# Fitting a helical minibinder to a DUF4062 protein

An exposed leucine projects from a helix of a bacterial DUF4062 domain-containing protein, offering a nonpolar foothold beside a serine and a lysine. A 63-residue, three-helix minibinder is modelled around it.

Target sequence: MKRKLQVFVSSTFTDLIEERQAAVSAILKAGHIPAGMELFTAADRSQMDIIKNWIDESDVYMLILGGRYGSIEPTTGKSYTELEYDYAVEKGKALFAVVITKDALEKKVKEHGTDFIELKEPKPLADFKDKVLSNMSSFFEDVKDIRLCVHESLSDFSANRKLKGWFQQMKIIDTHHLAEEIKKAK

Starting binder: MREEIEEIIKYLKEKPDDPEAKAFGDELEFLYKQFDGEDDYDEELLLDYAYFNYNKVIEMKKQ

Folding the sequences together gives this model.
Amino acid sequence: MKRKLQVFVSSTFTDLIEERQAAVSAILKAGHIPAGMELFTAADRSQMDIIKNWIDESDVYMLILGGRYGSIEPTTGKSYTELEYDYAVEKGKALFAVVITKDALEKKVKEHGTDFIELKEPKPLADFKDKVLSNMSSFFEDVKDIRLCVHESLSDFSANRKLKGWFQQMKIIDTHHLAEEIKKAK
Amino acid sequence: MREEIEEIIKYLKEKPDDPEAKAFGDELEFLYKQFDGEDDYDEELLLDYAYFNYNKVIEMKKQ
Repeated sequence: MKRKLQVFVSSTFTDLIEERQAAVSAILKAGHIPAGMELFTAADRSQMDIIKNWIDESDVYMLILGGRYGSIEPTTGKSYTELEYDYAVEKGKALFAVVITKDALEKKVKEHGTDFIELKEPKPLADFKDKVLSNMSSFFEDVKDIRLCVHESLSDFSANRKLKGWFQQMKIIDTHHLAEEIKKAK
Repeated sequence: MREEIEEIIKYLKEKPDDPEAKAFGDELEFLYKQFDGEDDYDEELLLDYAYFNYNKVIEMKKQ
């Protein structure tokens, strides 16, 4: 009976859609559960408490760091992505990060324009990137690098960390909300 | 079953005034199409992913 690990995936969203999809797909193919959705507009303190609870219940935290810092939490002045990362580190989570290469970022900017690069908060992003690179992290050029990093990191954590994960008798997924909404929509 | 995941995807993508649900539906559709026809695909795991993470969407909206 193989333990399913719950993996929280943290990233900015609109600039990293393909990268998130590659990570989520790789986690699922490894037999694990990706958790946490990056919301487009999340920007208040009550959402951060919910996100902290999601990180607490996850076995593994993954960061995908691209060219943008993300939305700012007004009390701290930090992006939500950085707050999530800092919390995961503080809690001693099994953690890994994939960081975009300079060449890959330049390609994204050439293809999509400056919306894929941080123009307003370049110094906070640079500082955050330096912090991430000082810990366990890998670079990515494309989605193949992300898939490889997920595979290697989850294999390592499964072998070398005491992780709870999902066992049959310990986790029951509540299906009532979505199932009832679909039933009513028919 | 595969019909169940297809029904979930359709519902989420068509949900009015819910951009988070629509984004999740688009993601599920991408995953479903990517896994379609693969022998190592665990359809129960994709359903677990869908139900579990929809609850996260609901939690986020209850601020």

That leucine, target Leu28, meets binder Leu31, Phe35, Leu45 and Tyr49. The binder's first helix rests against the target's C-terminal helix, while its third stretches toward target Trp54. All structures and binding effects here are computed, and only experiments could confirm them.

## The surface around target Leu28

The first mutant, Q34E, brings a predicted gain and becomes the working design. In the binder's second helix, Glu34 keeps the glutamine's hydrogen bond to target Ser25 and adds a salt bridge to target Arg147. Adding a complementary charge with little change in shape probably accounts for the benefit, though contacts also shift elsewhere.

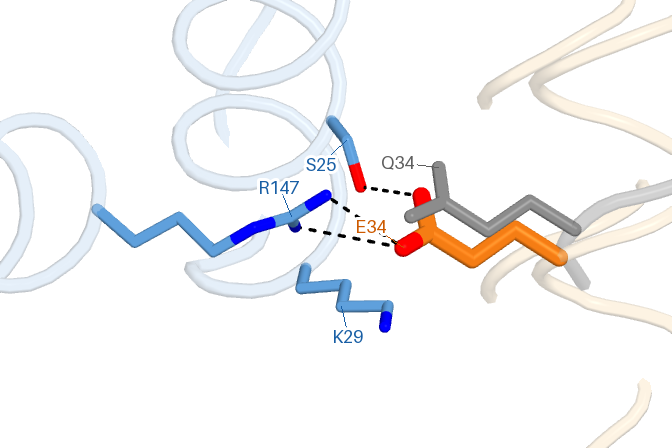
Q34E beside target Ser25, Lys29 and Arg147, with the old side chain gray, the new one orange and target residues blue. In every panel, a dashed line is a polar contact in that particular model; a bond that most other predictions lack is treated as absent in the text.

Y49F+E59Q comes out behind in the prediction. In the third helix, binder Phe49 still covers target Val24, Leu28 and Pro34, while Gln59 gains contact with target Ile50 and a hydrogen bond to Trp54. These local contacts do not explain the loss, although a salt bridge from binder Glu27 to target Arg20 disappears.

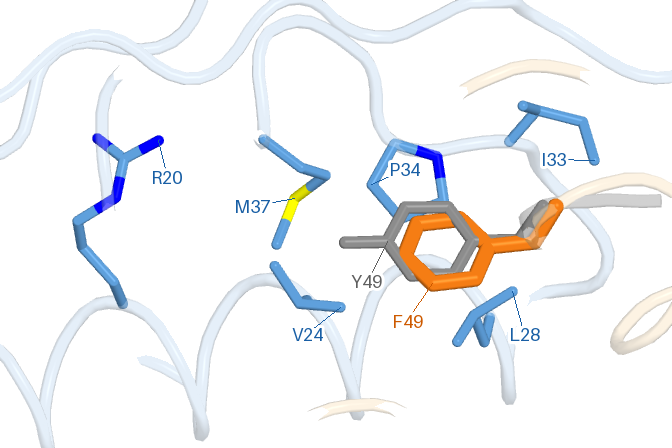
Y49F among target Val24, Leu28 and Pro34.

L31H+L45A+D48L comes out ahead in the prediction and is carried forward. Binder His31 retains the leucine's contacts with target Val24, Ser25 and Leu28. In the third helix, Ala45 gives up target Lys4 and Leu28 but stays against Gly31, and Leu48 adds target Lys4 and Ile33 to the aspartate's contact with Trp166. Leucine plausibly suits this largely nonpolar patch better than a carboxylate, but its contribution is not isolated.

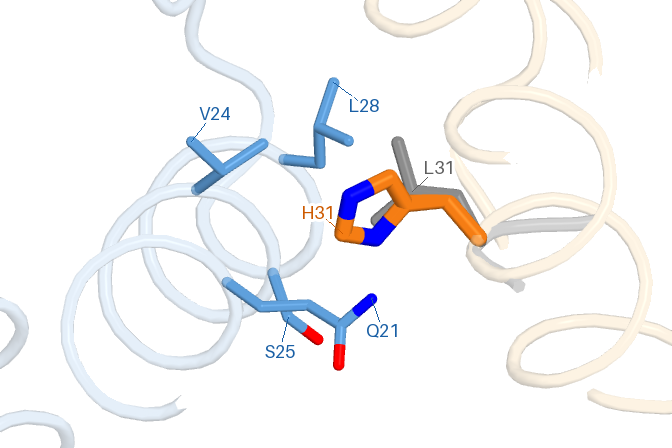
L31H facing target Gln21, Val24, Ser25 and Leu28.

F35I leaves the prediction about level and is not adopted. In the binder's loop, Phe35 lies against target Leu28 and Lys29, whereas the shorter isoleucine finds no lasting partner. Binder Tyr41 now reaches Leu28, which may compensate.

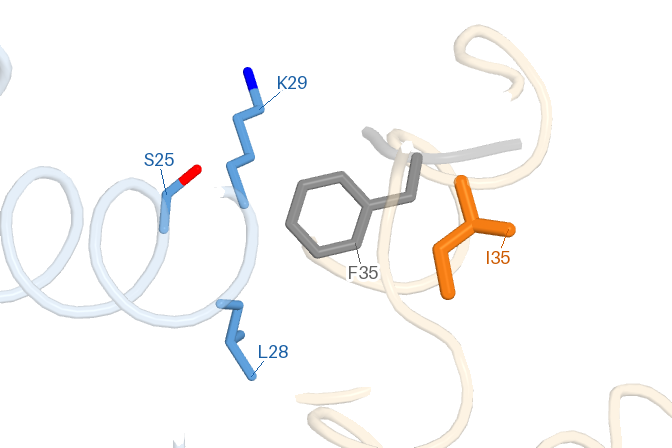
F35I near target Ser25, Leu28 and Lys29.

## The edges of the site

With F30Y, the prediction is essentially unchanged, so binder Phe30 stays. Either ring rests on target Gln21 from the second helix, and the added hydroxyl finds no hydrogen-bond partner on the target.

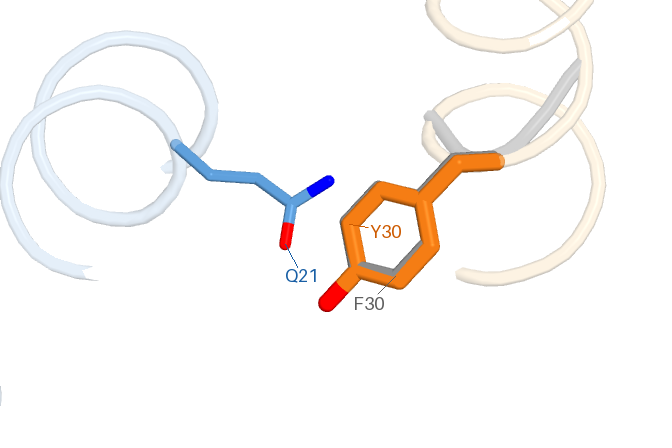
F30Y beside target Gln21.

Y11F+Y51P+E59G produces a large predicted loss. Binder Phe11 keeps its place on the target's C-terminal helix but cannot make the tyrosine's hydrogen bond to Glu181. Pro51 trades target His176 and Ala179 for Thr175, and Gly59 only grazes target Ile50. Proline and glycine both tend to destabilize helices, so a weakened third helix may matter as much as the missing bond.

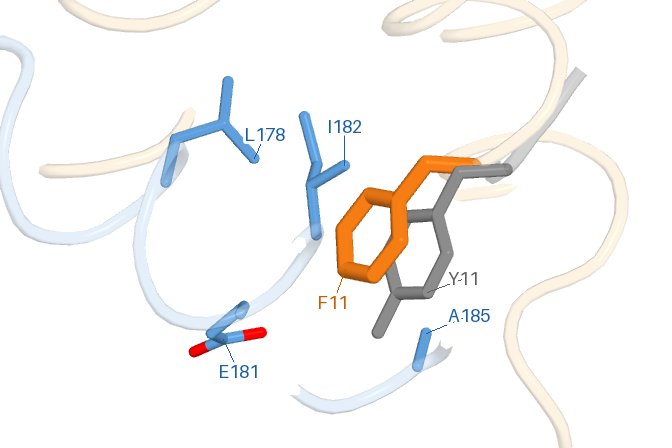
Y11F against target Leu178, Glu181, Ile182 and Ala185.

E20N makes no appreciable difference to the prediction and is set aside. Near the start of the binder's second helix, asparagine preserves the contact with target Phe40 and removes a negative charge close to target Asp44. Relieving that repulsion appears insufficient by itself.

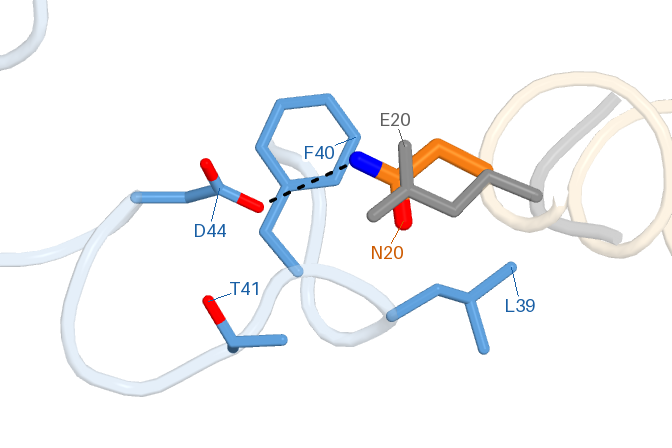
E20N near target Leu39, Phe40, Thr41 and Asp44.

## Along the binder's third helix

F30L+F52Y+Q63F falls behind in the prediction. Binder Leu30 still touches target Gln21, and Phe63 settles on target Gln47 and Ile50, where glutamine made little contact. Tyr52 leaves target Ile33, meets Trp54 and Trp166, and hydrogen-bonds to Gln6 and Glu57. The new contacts may not repay leaving Ile33 or losing the salt bridge between binder Glu44 and target Lys4.

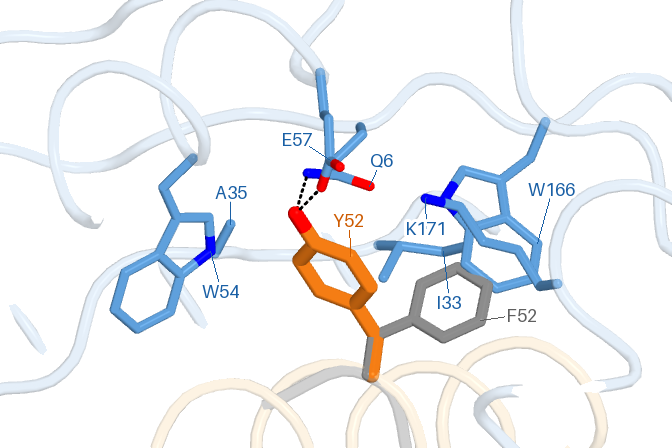
F52Y among target Gln6, Ile33, Trp54, Glu57 and Trp166.

E20N+N55K yields a predicted gain, and both replacements enter the working design. Binder Asn20 moves from target Phe40 to Met37, while Lys55 abandons the asparagine's hydrogen bond to the backbone of target His177 and merely brushes Glu181. The whole binder shifts, gaining a hydrogen bond from its Glu27 to target Gln21 and losing the salt bridge from its Glu7 to target Lys186. Since E20N alone is neutral, N55K seems necessary for this gain, perhaps by encouraging the shift.

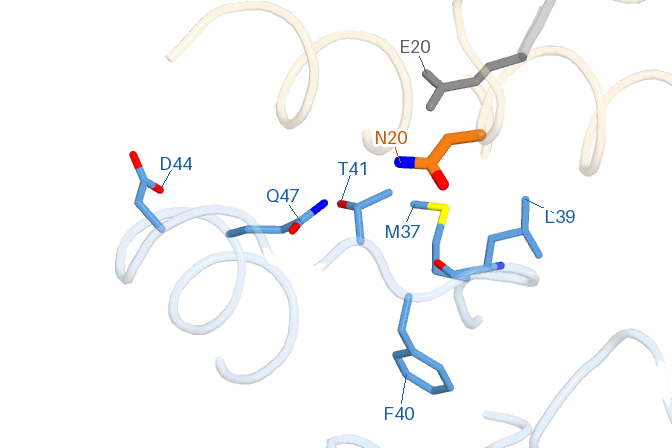
E20N with target Met37, Phe40, Asp44 and Gln47.

For F52H+Y54K, the result is a predicted loss. Binder Phe52 sits against target Ile33 and Trp166, but the smaller, more polar histidine scarcely reaches Gln6 and Ile33. Lys54 loses the tyrosine's already faint contact with the target's C-terminal helix. Poorer nonpolar coverage is a likely cause.

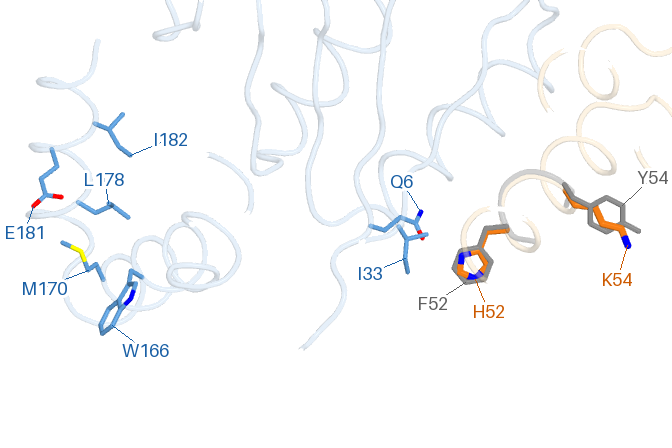
F52H+Y54K near target Ile33, Trp166, Leu178 and Ile182.

A45L+L47A+Y51T also comes out behind in the prediction. Binder Leu45 extends beyond target Gly31 to Lys4, Leu28 and His32, and Ala47 finds target Thr175, but Thr51 lacks the tyrosine's hydrogen bond to target Glu181. The bond between binder Glu27 and target Gln21 goes too. These losses may outweigh the added packing.

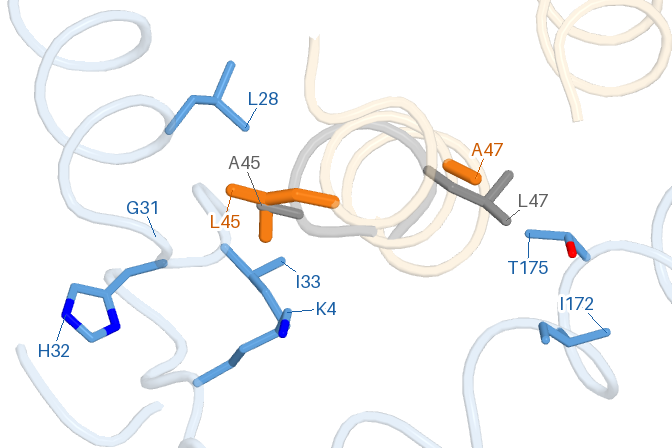
A45L+L47A with target Lys4, Leu28, Gly31, His32 and Thr175.

## The face around target Gln21

N20I+H31F+E59K lands far behind in the prediction. Binder Ile20 loses touch with target Met37, while Phe31 keeps the histidine's neighbours and Lys59 stays on target Ile50 with its charge reversed. Binder Glu27 again parts from target Gln21. The polar contacts here may be disturbed, but the size of the loss is not readily explained.

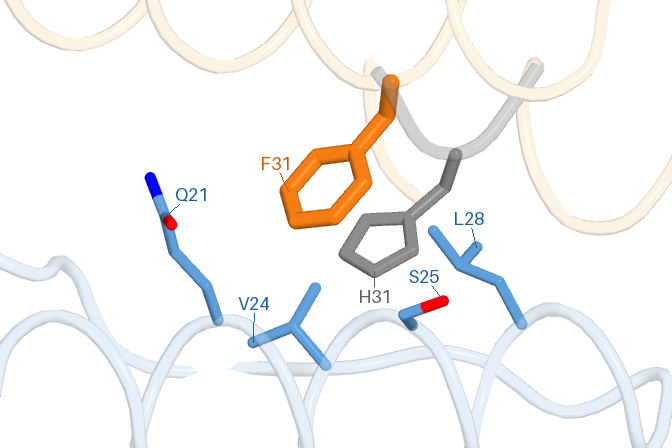
H31F facing target Gln21, Val24, Ser25 and Leu28.

E7S+A23V+F30H comes out about even in the prediction and is not retained. Binder Ser7 just reaches target Ile182, Val23 exchanges target Leu39 for Phe13 and Phe40, and His30 keeps the contact with target Gln21. Any benefit may be offset by the lost salt bridge between binder Glu38 and target Lys29.

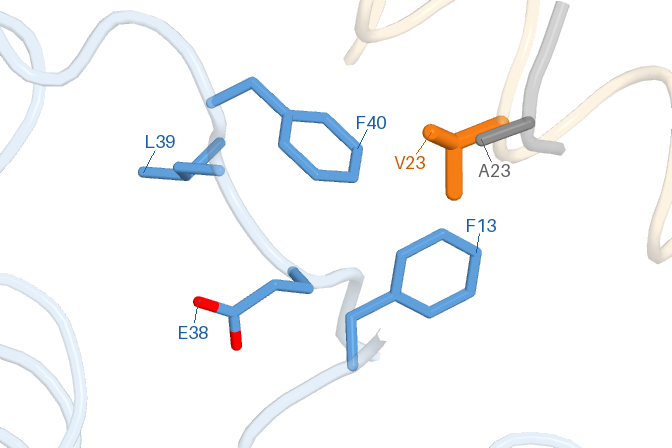
A23V beside target Phe13, Glu38, Leu39 and Phe40.

## The helix ends and the central patch

E7L+D42Q+M60L gives a predicted gain and becomes the working design. Where binder Glu7 had no stable partner, leucine meets target Ala179 and Ile182, a sensible nonpolar match. At one end of the third helix, Gln42 trades a salt bridge with target Lys4 for a hydrogen bond to the backbone of Lys29. At the other, Leu60 keeps target Met37, Gln47 and Ile50, releases Ile51, and hydrogen-bonds to Gln47 through its own backbone. Any of these changes could contribute.

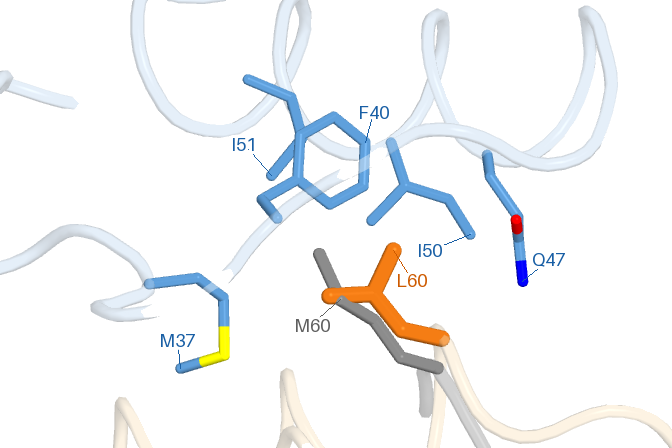
M60L among target Met37, Gln47, Ile50 and Ile51.

K10E+L46A+L60M incurs a large predicted loss. This mutant cannot be placed reliably on the target, so its contacts are unknown. In the working design, binder Lys10 lies near the like-charged target Lys186, and Leu46 rests on target Leu28. Because earlier designs accommodate Met60, suspicion falls more on the other replacements, especially the removal of nonpolar bulk at position 46.

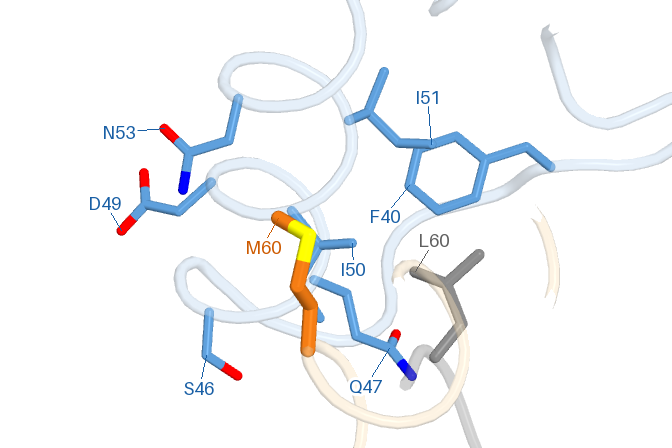
L60M laid onto the earlier design's pose, near target Phe40, Gln47, Ile50 and Ile51.

E4D+H31F+Y49T comes out far behind in the prediction. The shorter binder Asp4 no longer reaches target Leu178, and Thr49 keeps target Pro34 but loses Val24 and Leu28. Phe31 adds target Met37 yet forfeits the histidine's hydrogen bond to Ser25. Thinner packing and the missing bond are plausible causes, though H31F is never tested alone.

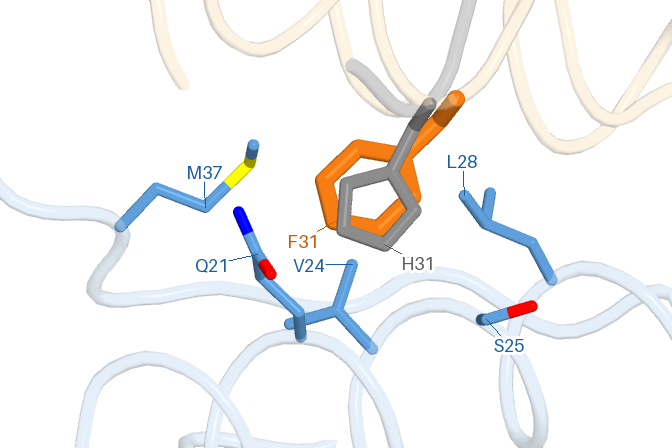
H31F with target Gln21, Val24, Ser25, Leu28 and Met37.

## The interface as a whole

The best design carries E7L+E20N+L31H+Q34E+D42Q+L45A+D48L+N55K+M60L. It represents a large predicted gain over the start, and its interface is modelled with confidence.

Final binder: MREEIELIIKYLKEKPDDPNAKAFGDELEFHYKEFDGEDDYQEEALLLYAYFNYKKVIELKKQ

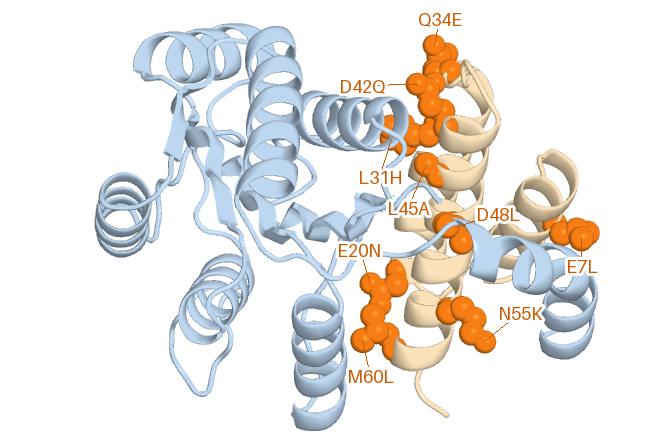
The final complex, with the target pale blue, the binder pale orange and side chains that differ from the start as orange spheres.

The predictions favor nonpolar coverage of the target's central patch: binder Leu46 and Tyr49 on target Leu28, and binder Leu48 and Phe52 on target Ile33, with a small Ala45 beside target Gly31. Leucines at binder positions 7 and 60 extend that coverage to target Ile182 and Ile50, respectively.

Around this core, they favor side chains that can hydrogen-bond: binder Glu27 to target Gln21, His31 to target Ser25, Gln42 to the backbone of target Lys29, and Tyr51 to target Glu181. Binder Glu34 and the pairing of Asn20 with Lys55 bring predicted gains when introduced, although neither Glu34 nor Lys55 holds a steady contact in the final model. Binder position 30 tolerates other aromatic rings, and position 35 accepts isoleucine.

The predictions disfavor designs that shrink binder Leu46 or Tyr49, make position 52 more polar, put phenylalanine at 31, or introduce proline and glycine into the third helix. Each warning comes from combined replacements, so it marks a risk whose individual cost remains uncertain.